The target is a cadherin-like beta sandwich domain-containing protein, possibly just one domain of it: MANLTGFRRDNDGLFATKDPSSNIQWGLDFTDYLASGDSISSASATISTVTGDSTPLDFPTNMATDVYITGGKLVSIRLEAGSVQNVYTIKVTIVTAQGDTDARSFRVIVQEKTL

The starting design is a 68-residue minibinder: DRLRLEKLSKNFVFVLEYDKEDDSYILTIYDKDGKMLFSILFDKVSEERVLEVIKEIRKILKEKYGDN

Computed backbone of the complex, before any changes:
């Protein structure tokens, strides 16, 4: 799995690994969650904070609306920075057209990537 | 377990992986230089839906980069 960067699984569940210099999009498809005929009407995301973090994982400022909904079912977010060895929790919250609210969380572990 | 969708565009490479234990797909998109651009998780989602999303991403990439 040396060539797979991004989403990975371990015994503790789902996480993503990110190089601190990466500025890429991360997508979650909500099709399994959504009821038949439902879709995502809005989405937002939050990133946990770490006290004393001088280079926190963040959304790029020139991409202030970096939470995208593709086809009403896919949410993508763009992430930049993050301090090496820090673990951040990303919570993606959706509101569906039928009025439901739900969320998914995953960890982002920032580390220097090797091949 | 790995399913490949390669050379969908001369400027981008799409790599699709399937994990039988979790019944999930991971789609990763690289540029022609091998730089990862996008990683998407499809948890318990059909292959048909994944292929549909690939089609939409190709449209987005064409719009953003002026190329397939």
């Amino acid at each position: 799995m040396a060539n797979l960067t991004g989403f990975r699984r371990d015994n503790d569940g789902l996480f993503a690994t990110k190089d601190p210099s990466s500025n890429i999009q991360w997508g979650l498809d909500f099709t399994d969650y959504l009821a038949s005929g439902d879709s995502i009407s809005s989405a937002s995301a939050t990133i946990s904070t770490v006290t004393g973090d001088s280079t926190p994982l963040d959304f790029p400022t020139n991409m202030a609306t970096d939470v995208y909904i593709t086809g009403g079912k896919l949410v993508s977010i763009r992430l930049e920075a993050g301090s090496v060895q820090n673990v951040y929790t990303i919570k993606v919250t959706i509101v569906t057209a039928q009025g439901d609210t739900d969320a998914r969380s995953f960890r982002v572990i920032v580390q220097e990537k090797t091949l | 377990d790995r399913l490949r969708l390669e050379k969908l565009s001369k400027n981008f490479v799409f790599v699709l992986e399937y994990d039988k234990e979790d019944d999930s797909y991971i789609l990763t998109i690289y540029d022609k230089d091998g730089k990862m651009l996008f990683s998407i998780l499809f948890d318990k989602v059909s292959e048909e839906r994944v292929l549909e999303v690939i089609k939409e991403i190709r449209k987005i990439l064409k719009e953003k980069y002026g190329d397939n």

The target site centres on strand residues I24 to D29, along with L14, T17, Y68, T70, K73, L74, S76 and R78. It also takes in helical T31 and D32 and loop residues including L4 to R9.

Every structure and binding effect here is predicted by computation, not measured. Each trial alters the best design so far, called the reference. At first this is the starting design, which has no reliable placement on the target.

Trial 1. Is K44R, in a binder loop, predicted to improve on the reference?

Result: No, the two are roughly equal. The change keeps the positive charge, and neither version docks convincingly.

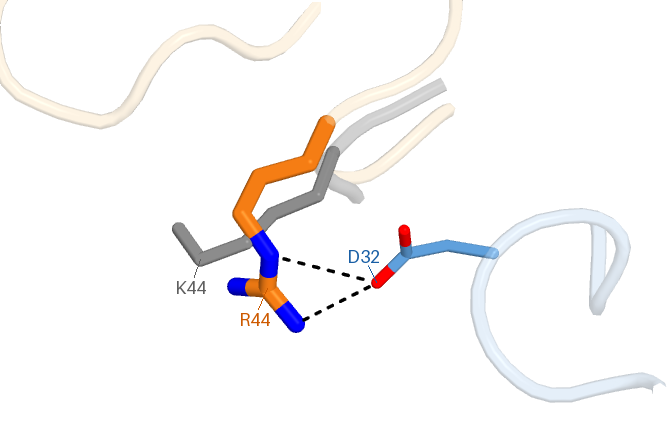
K44R near target D32, with the old side chain in gray, the new one in orange and target residues in blue. Throughout, dashed lines are the polar contacts of just the one model drawn; some don't hold up in repeat predictions, and the text doesn't count them.

Trial 2. True or false: M36Y in a binder loop, with K64L in the helix, changes predicted binding very little.

Result: False; predicted binding deteriorates. With two changes and no dependable pose, the cause is unclear.

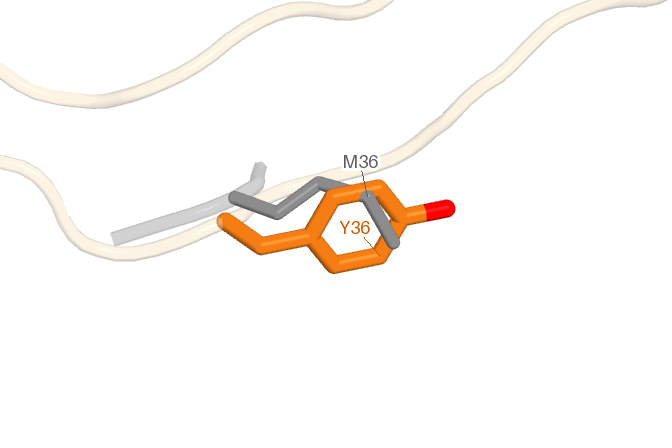
M36Y, with the old binder laid onto the new pose and no target residue close enough to draw.

Trial 3. Is R49E, in the binder's helix, worth synthesizing for tighter binding?

Result: No, it is predicted to bind worse. The charge is reversed, but there are no trustworthy contacts to compare.

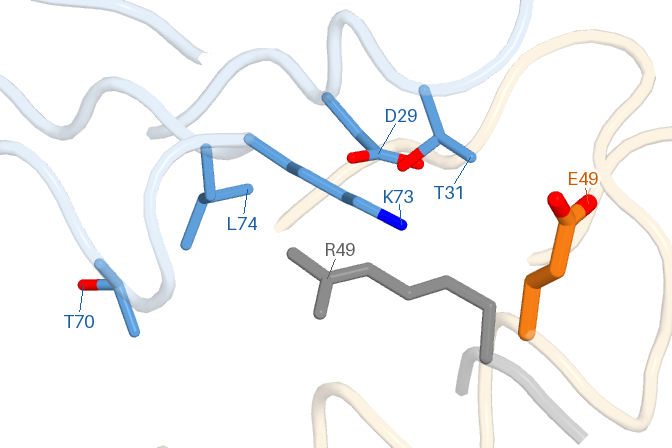
R49E with target D29, T31, T70, K73 and L74.

Trial 4. Is R2E, in the binder's first strand, expected to beat the reference?

Result: No, it comes out about level. This charge reversal leaves the docking just as uncertain.

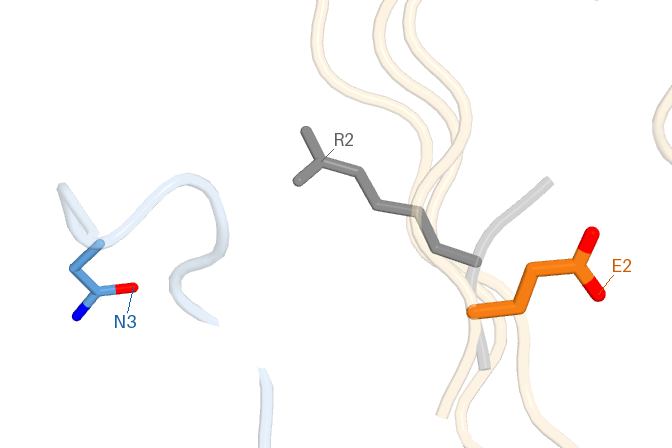
R2E beside target N3.

Trial 5. True or false: V53R, in the binder's helix, hardly affects modelled binding.

Result: False; modelled binding weakens. A long, charged side chain replaces a small hydrophobic one, though no reliable pose shows why that hurts.

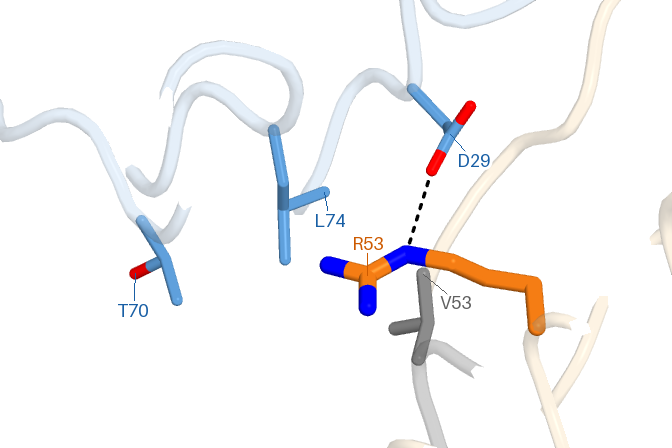
V53R with target D29, T70 and L74.

Trial 6. Would R49K, in the binder's helix, be worth making?

Result: No, weaker binding is expected. The pose stays unresolved, but the loss suggests that positive charge alone cannot stand in for this arginine.

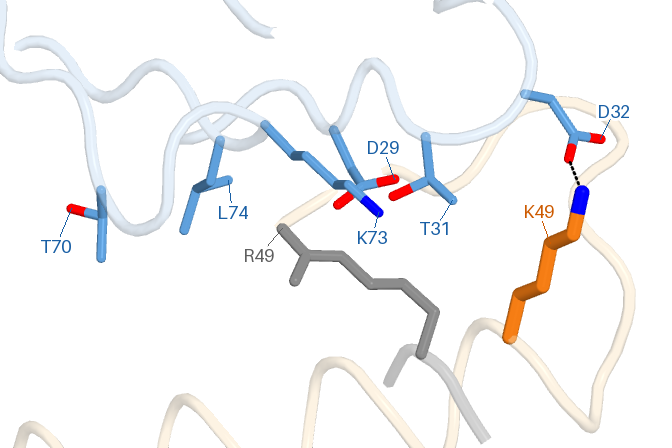
R49K with target D29, T31, D32 and K73 among its neighbours.

Trial 7. Is S39M, in the binder's fourth strand, a predicted improvement?

Result: No, a step backward. Methionine is larger than serine and lacks its hydroxyl, but the placement is too uncertain to say which matters.

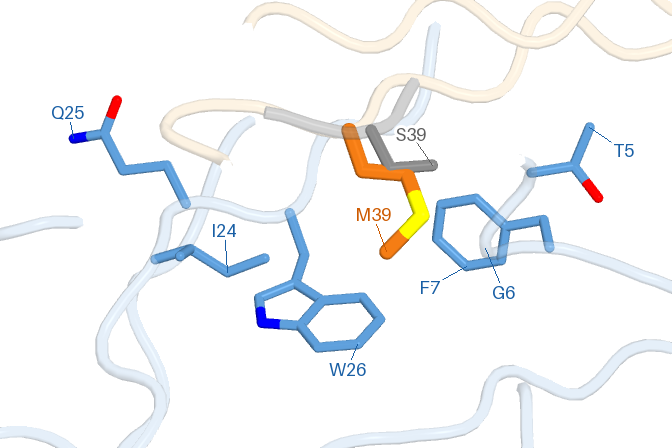
S39M with target T5 to F7 and I24 to W26.

Trial 8. True or false: L37M with F38W, both in the fourth strand, leaves predicted binding much the same.

Result: False; predicted binding improves, and this variant becomes the reference. A credible pose now appears. Binder M37 forms a backbone-to-backbone hydrogen bond with target Q25, while binder W38 rests against target Q25 and S76 and hydrogen-bonds to S76.

Tryptophan offers a broad ring and a hydrogen-bond donor that phenylalanine lacks, which may suit this polar patch. The two changes arrive together, however, so neither can claim the gain alone.

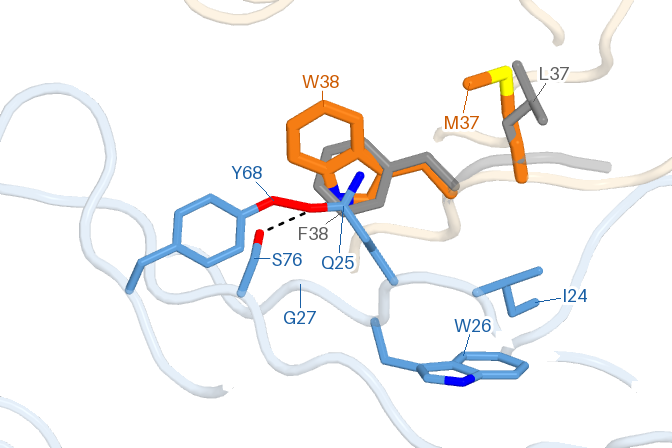
L37M and F38W with target I24 to G27, Y68 and S76.

Trial 9. Is R49N, in the binder's helix, worth synthesizing?

Result: No, it is predicted to bind worse. In the reference, binder R49 forms a salt bridge with target D29, hydrogen-bonds to T31 and lies against T31 and K73. Short, neutral asparagine cannot make that salt bridge, and the pose becomes unreliable.

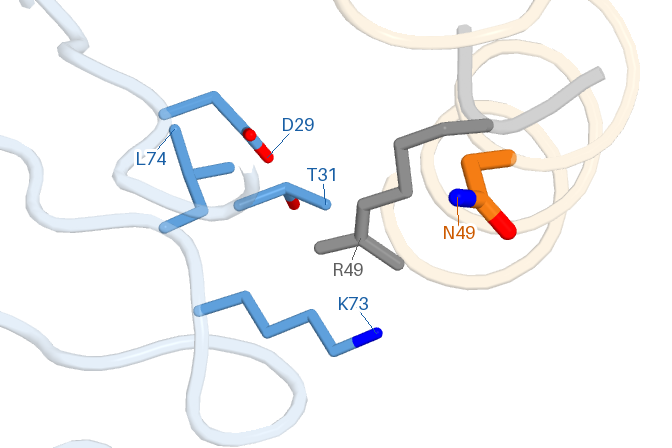
R49N with target D29, T31, K73 and L74.

Trial 10. Is R49Q expected to improve on the reference?

Result: No, it too falls behind, and the docking is again uncertain. Glutamine reaches farther than asparagine but has no charge to pair with target D29. Given the lysine result, the position seems to need arginine's guanidinium group, which combines charge with several hydrogen-bond donors.

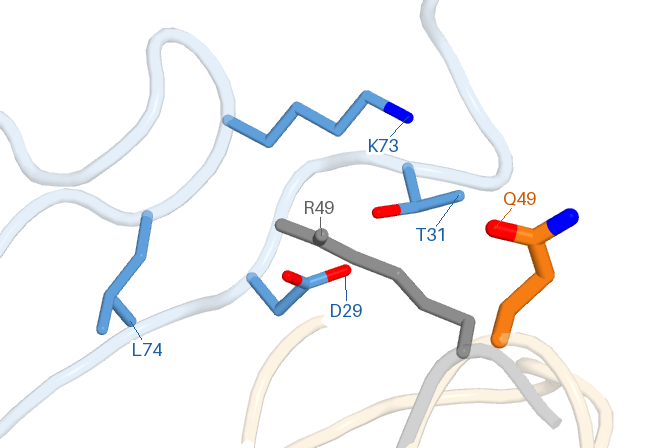
R49Q with target D29, T31, K73 and L74.

Trial 11. True or false: W38N with L41R, both in the fourth strand, changes computed binding very little.

Result: False; computed binding deteriorates sharply, and no reliable pose remains. Binder L41 had nestled against target F7, L14 and L28, with backbone hydrogen bonds to G27 and D29. Arginine probably fits that hydrophobic patch poorly, and asparagine gives up the ring that covered target Q25 and S76. Either change or both could be responsible.

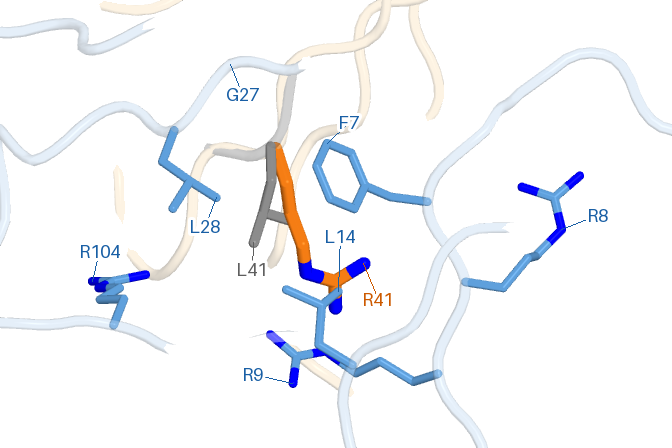
L41R, with the variant laid onto the earlier design's pose, among target F7, R9, L14 and L28.

Trial 12. Is F42M, in the fourth strand, worth making for tighter binding?

Result: Yes, a large gain is predicted, and it becomes the reference. Both side chains lie against target D29, and the one addition is binder M36 touching target T5. Flexible methionine may let the strand settle better, but the contacts do not explain so large an effect.

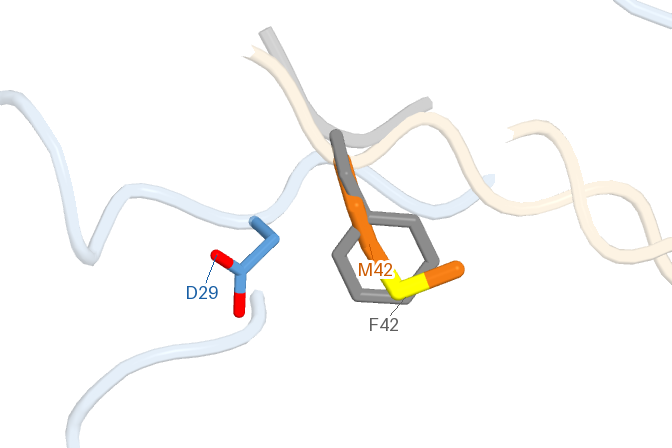
F42M beside target D29.

Trial 13. Is W38F, restoring the original fourth-strand residue, a predicted improvement?

Result: No, a large step backward. Phenylalanine still touches target Q25 but loses both the packing and the hydrogen bond with S76. A new salt bridge between binder D43 and target R104 does not compensate. This isolated change suggests that reaching target S76 matters greatly.

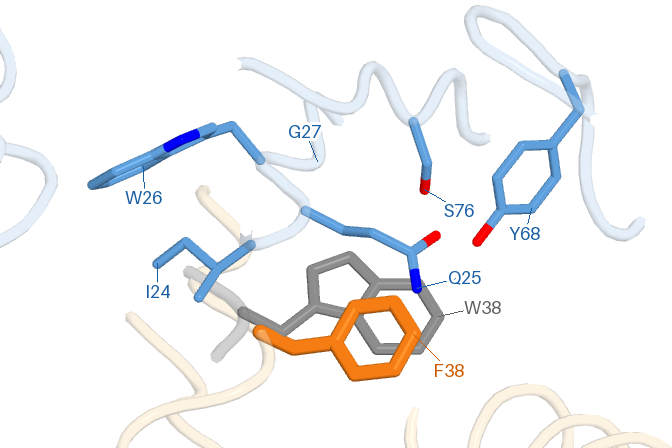
W38F with target Q25, Y68 and S76 among its neighbours.

Trial 14. True or false: R2A in the first strand, with D22V in a binder loop, barely alters predicted binding.

Result: False; predicted binding declines. Binder R2 had no persistent contact, and alanine only grazes target L4. Valine lies against target R9 as binder D22 did, but without the complementary charge, which may be the cost. The loss cannot be assigned to either change, and it comes despite added contacts from binder S39 to target F7 and binder D43 to target R104.

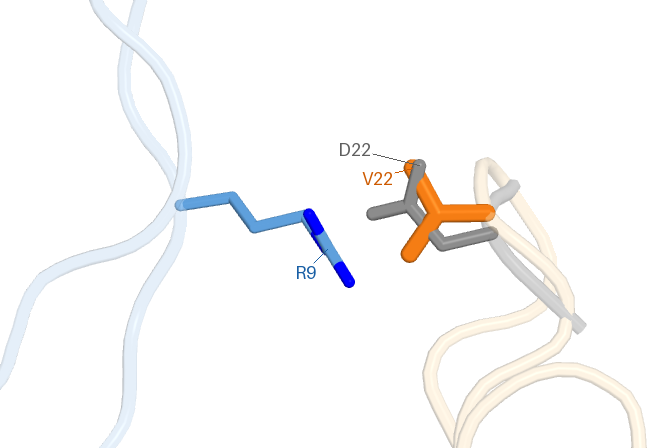
D22V beside target R9.

Trial 15. Would W38Y, in the fourth strand, be worth synthesizing?

Result: Probably not; predicted binding looks unchanged. Tyrosine keeps the packing on target Q25 and S76 and the hydrogen bond to S76, and adds one to Y68. Since it matches tryptophan where phenylalanine falls short, the position appears to want an aromatic ring that can also hydrogen-bond.

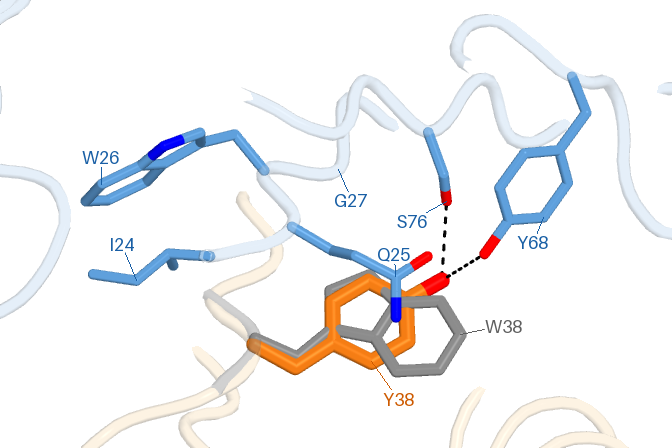
W38Y with target Q25, Y68 and S76 among its neighbours.

Trial 16. Is K7F, in the binder's first strand, expected to beat the reference?

Result: Yes, it is an improvement and becomes the reference. Neither side chain makes lasting contact with the target. Elsewhere, binder R2 comes to rest on target R8, while binder D22 stops packing against target R9. The benefit may be indirect, as the contacts offer no clear explanation.

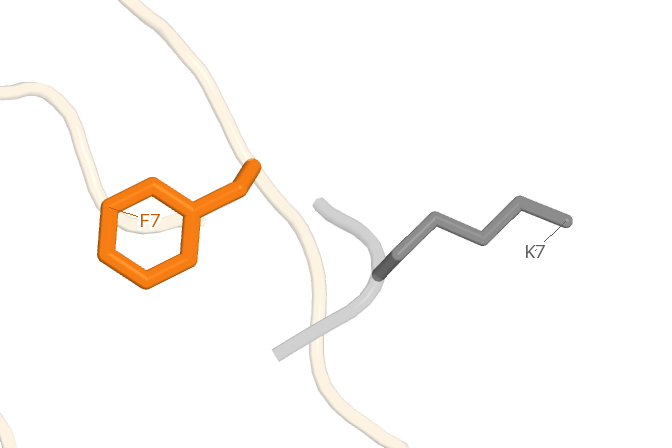
K7F, with the old binder laid onto the new pose and no target residue close enough to draw.

Trial 17. True or false: R49M, in the binder's helix, makes little difference to modelled binding.

Result: False; modelled binding falls steeply, and the pose is no longer dependable. Methionine is long but cannot replace arginine's salt bridge to target D29 or its hydrogen bond to T31. Length alone is apparently no better a substitute than charge alone.

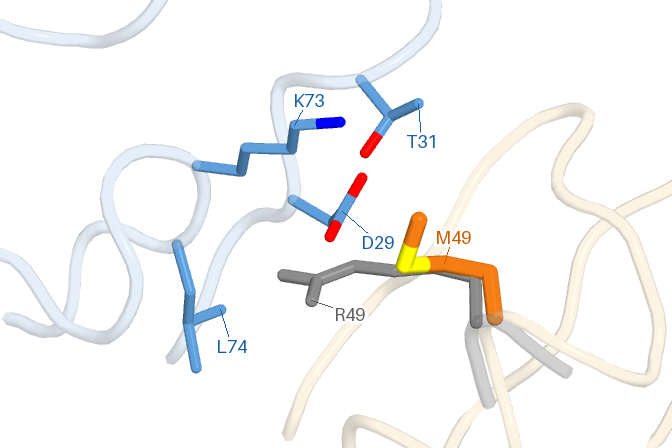
R49M with target D29, T31, K73 and L74.

Trial 18. Is S39R with D43S, both in the fourth strand, worth making?

Result: No, it is predicted to bind far worse. Binder R39 keeps the backbone pairing with target Q25 and G27, but trades serine's hydrogen bond to the target F7 backbone for bonds to the T5 and T17 backbones. Binder S43 loses the salt bridge to target R9 and only brushes target D32 and R104.

Binder E17, S24 and M36 also lose their links to target R8, R9 and G6, respectively. New contacts from binder D22 to target R9, including a salt bridge, and from binder I40 to target L74 do not make up for it. The grip on the target's loop seems disturbed, though the two changes cannot be separated.

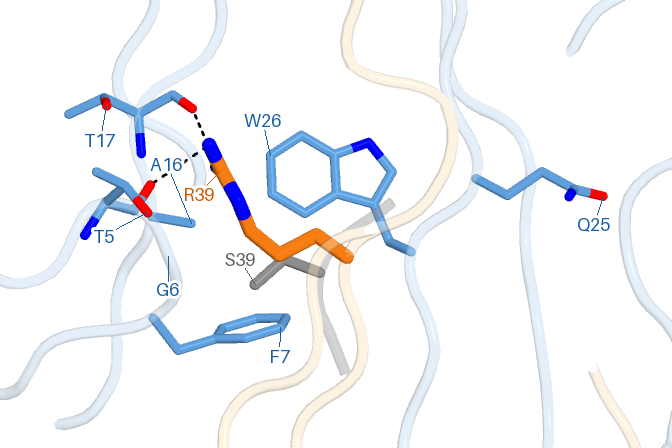
S39R with target T5 to F7, T17, Q25 and W26 among its neighbours.

Trial 19. Is L41I, in the fourth strand, predicted to improve on the reference?

Result: No, the two are roughly equal, so leucine stays. Isoleucine keeps the packing on target F7 and L14 and the backbone bonds to G27 and D29. It loses contact with target L28, and binder I60 leaves target T70, at no evident cost.

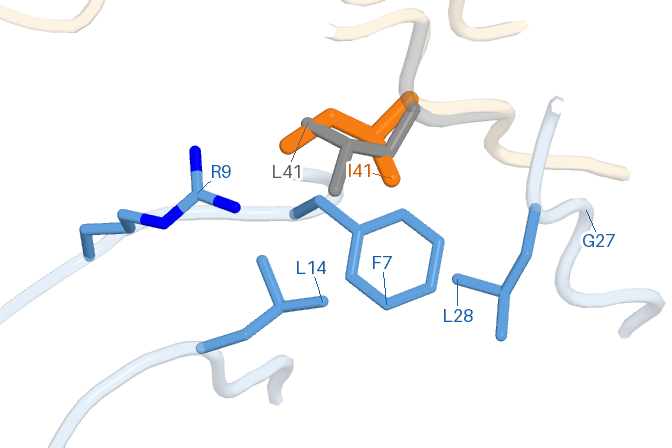
L41I with target F7, R9, L14, G27 and L28.

The best design carries K7F, L37M, F38W and F42M, and is predicted to bind far better than the start, with a confidently modelled interface: DRLRLEFLSKNFVFVLEYDKEDDSYILTIYDKDGKMMWSILMDKVSEERVLEVIKEIRKILKEKYGDN

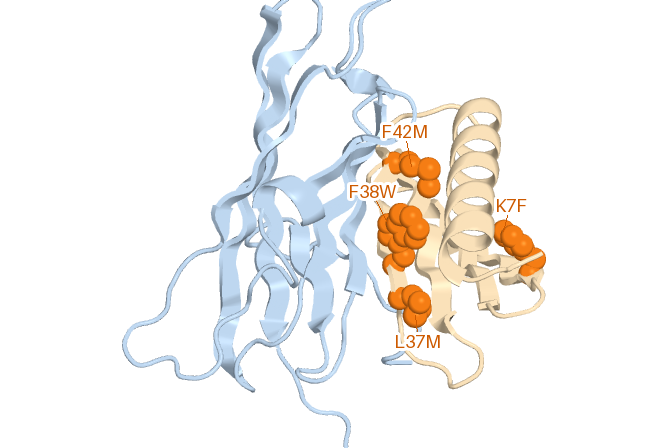
The whole final complex, with the target in pale blue, the binder in pale orange and side chains that differ from the start as orange spheres.

The predictions favor a binder whose fourth strand pairs with the target's, through backbone hydrogen bonds from binder positions 37, 39 and 41 to target Q25, G27 and D29. Along that strand, they favor tryptophan or tyrosine at 38 to reach target S76, leucine or isoleucine at 41 against target F7 and L14, and methionine at 42. Serine at 39 and aspartate at 43, which engage target F7 and R9, look best retained. Beyond the strand, binder R49 appears to anchor the helix at target D29 and T31, and binder E17 pairs with target R8. Phenylalanine at binder position 7 helps for reasons that remain unclear.

On the binder, the predictions argue against every tested replacement for R49, even lysine, and against phenylalanine at 38. Long side chains at 39 and arginine at 41 or 53 also look unfavorable, although that evidence comes from paired changes or uncertain poses.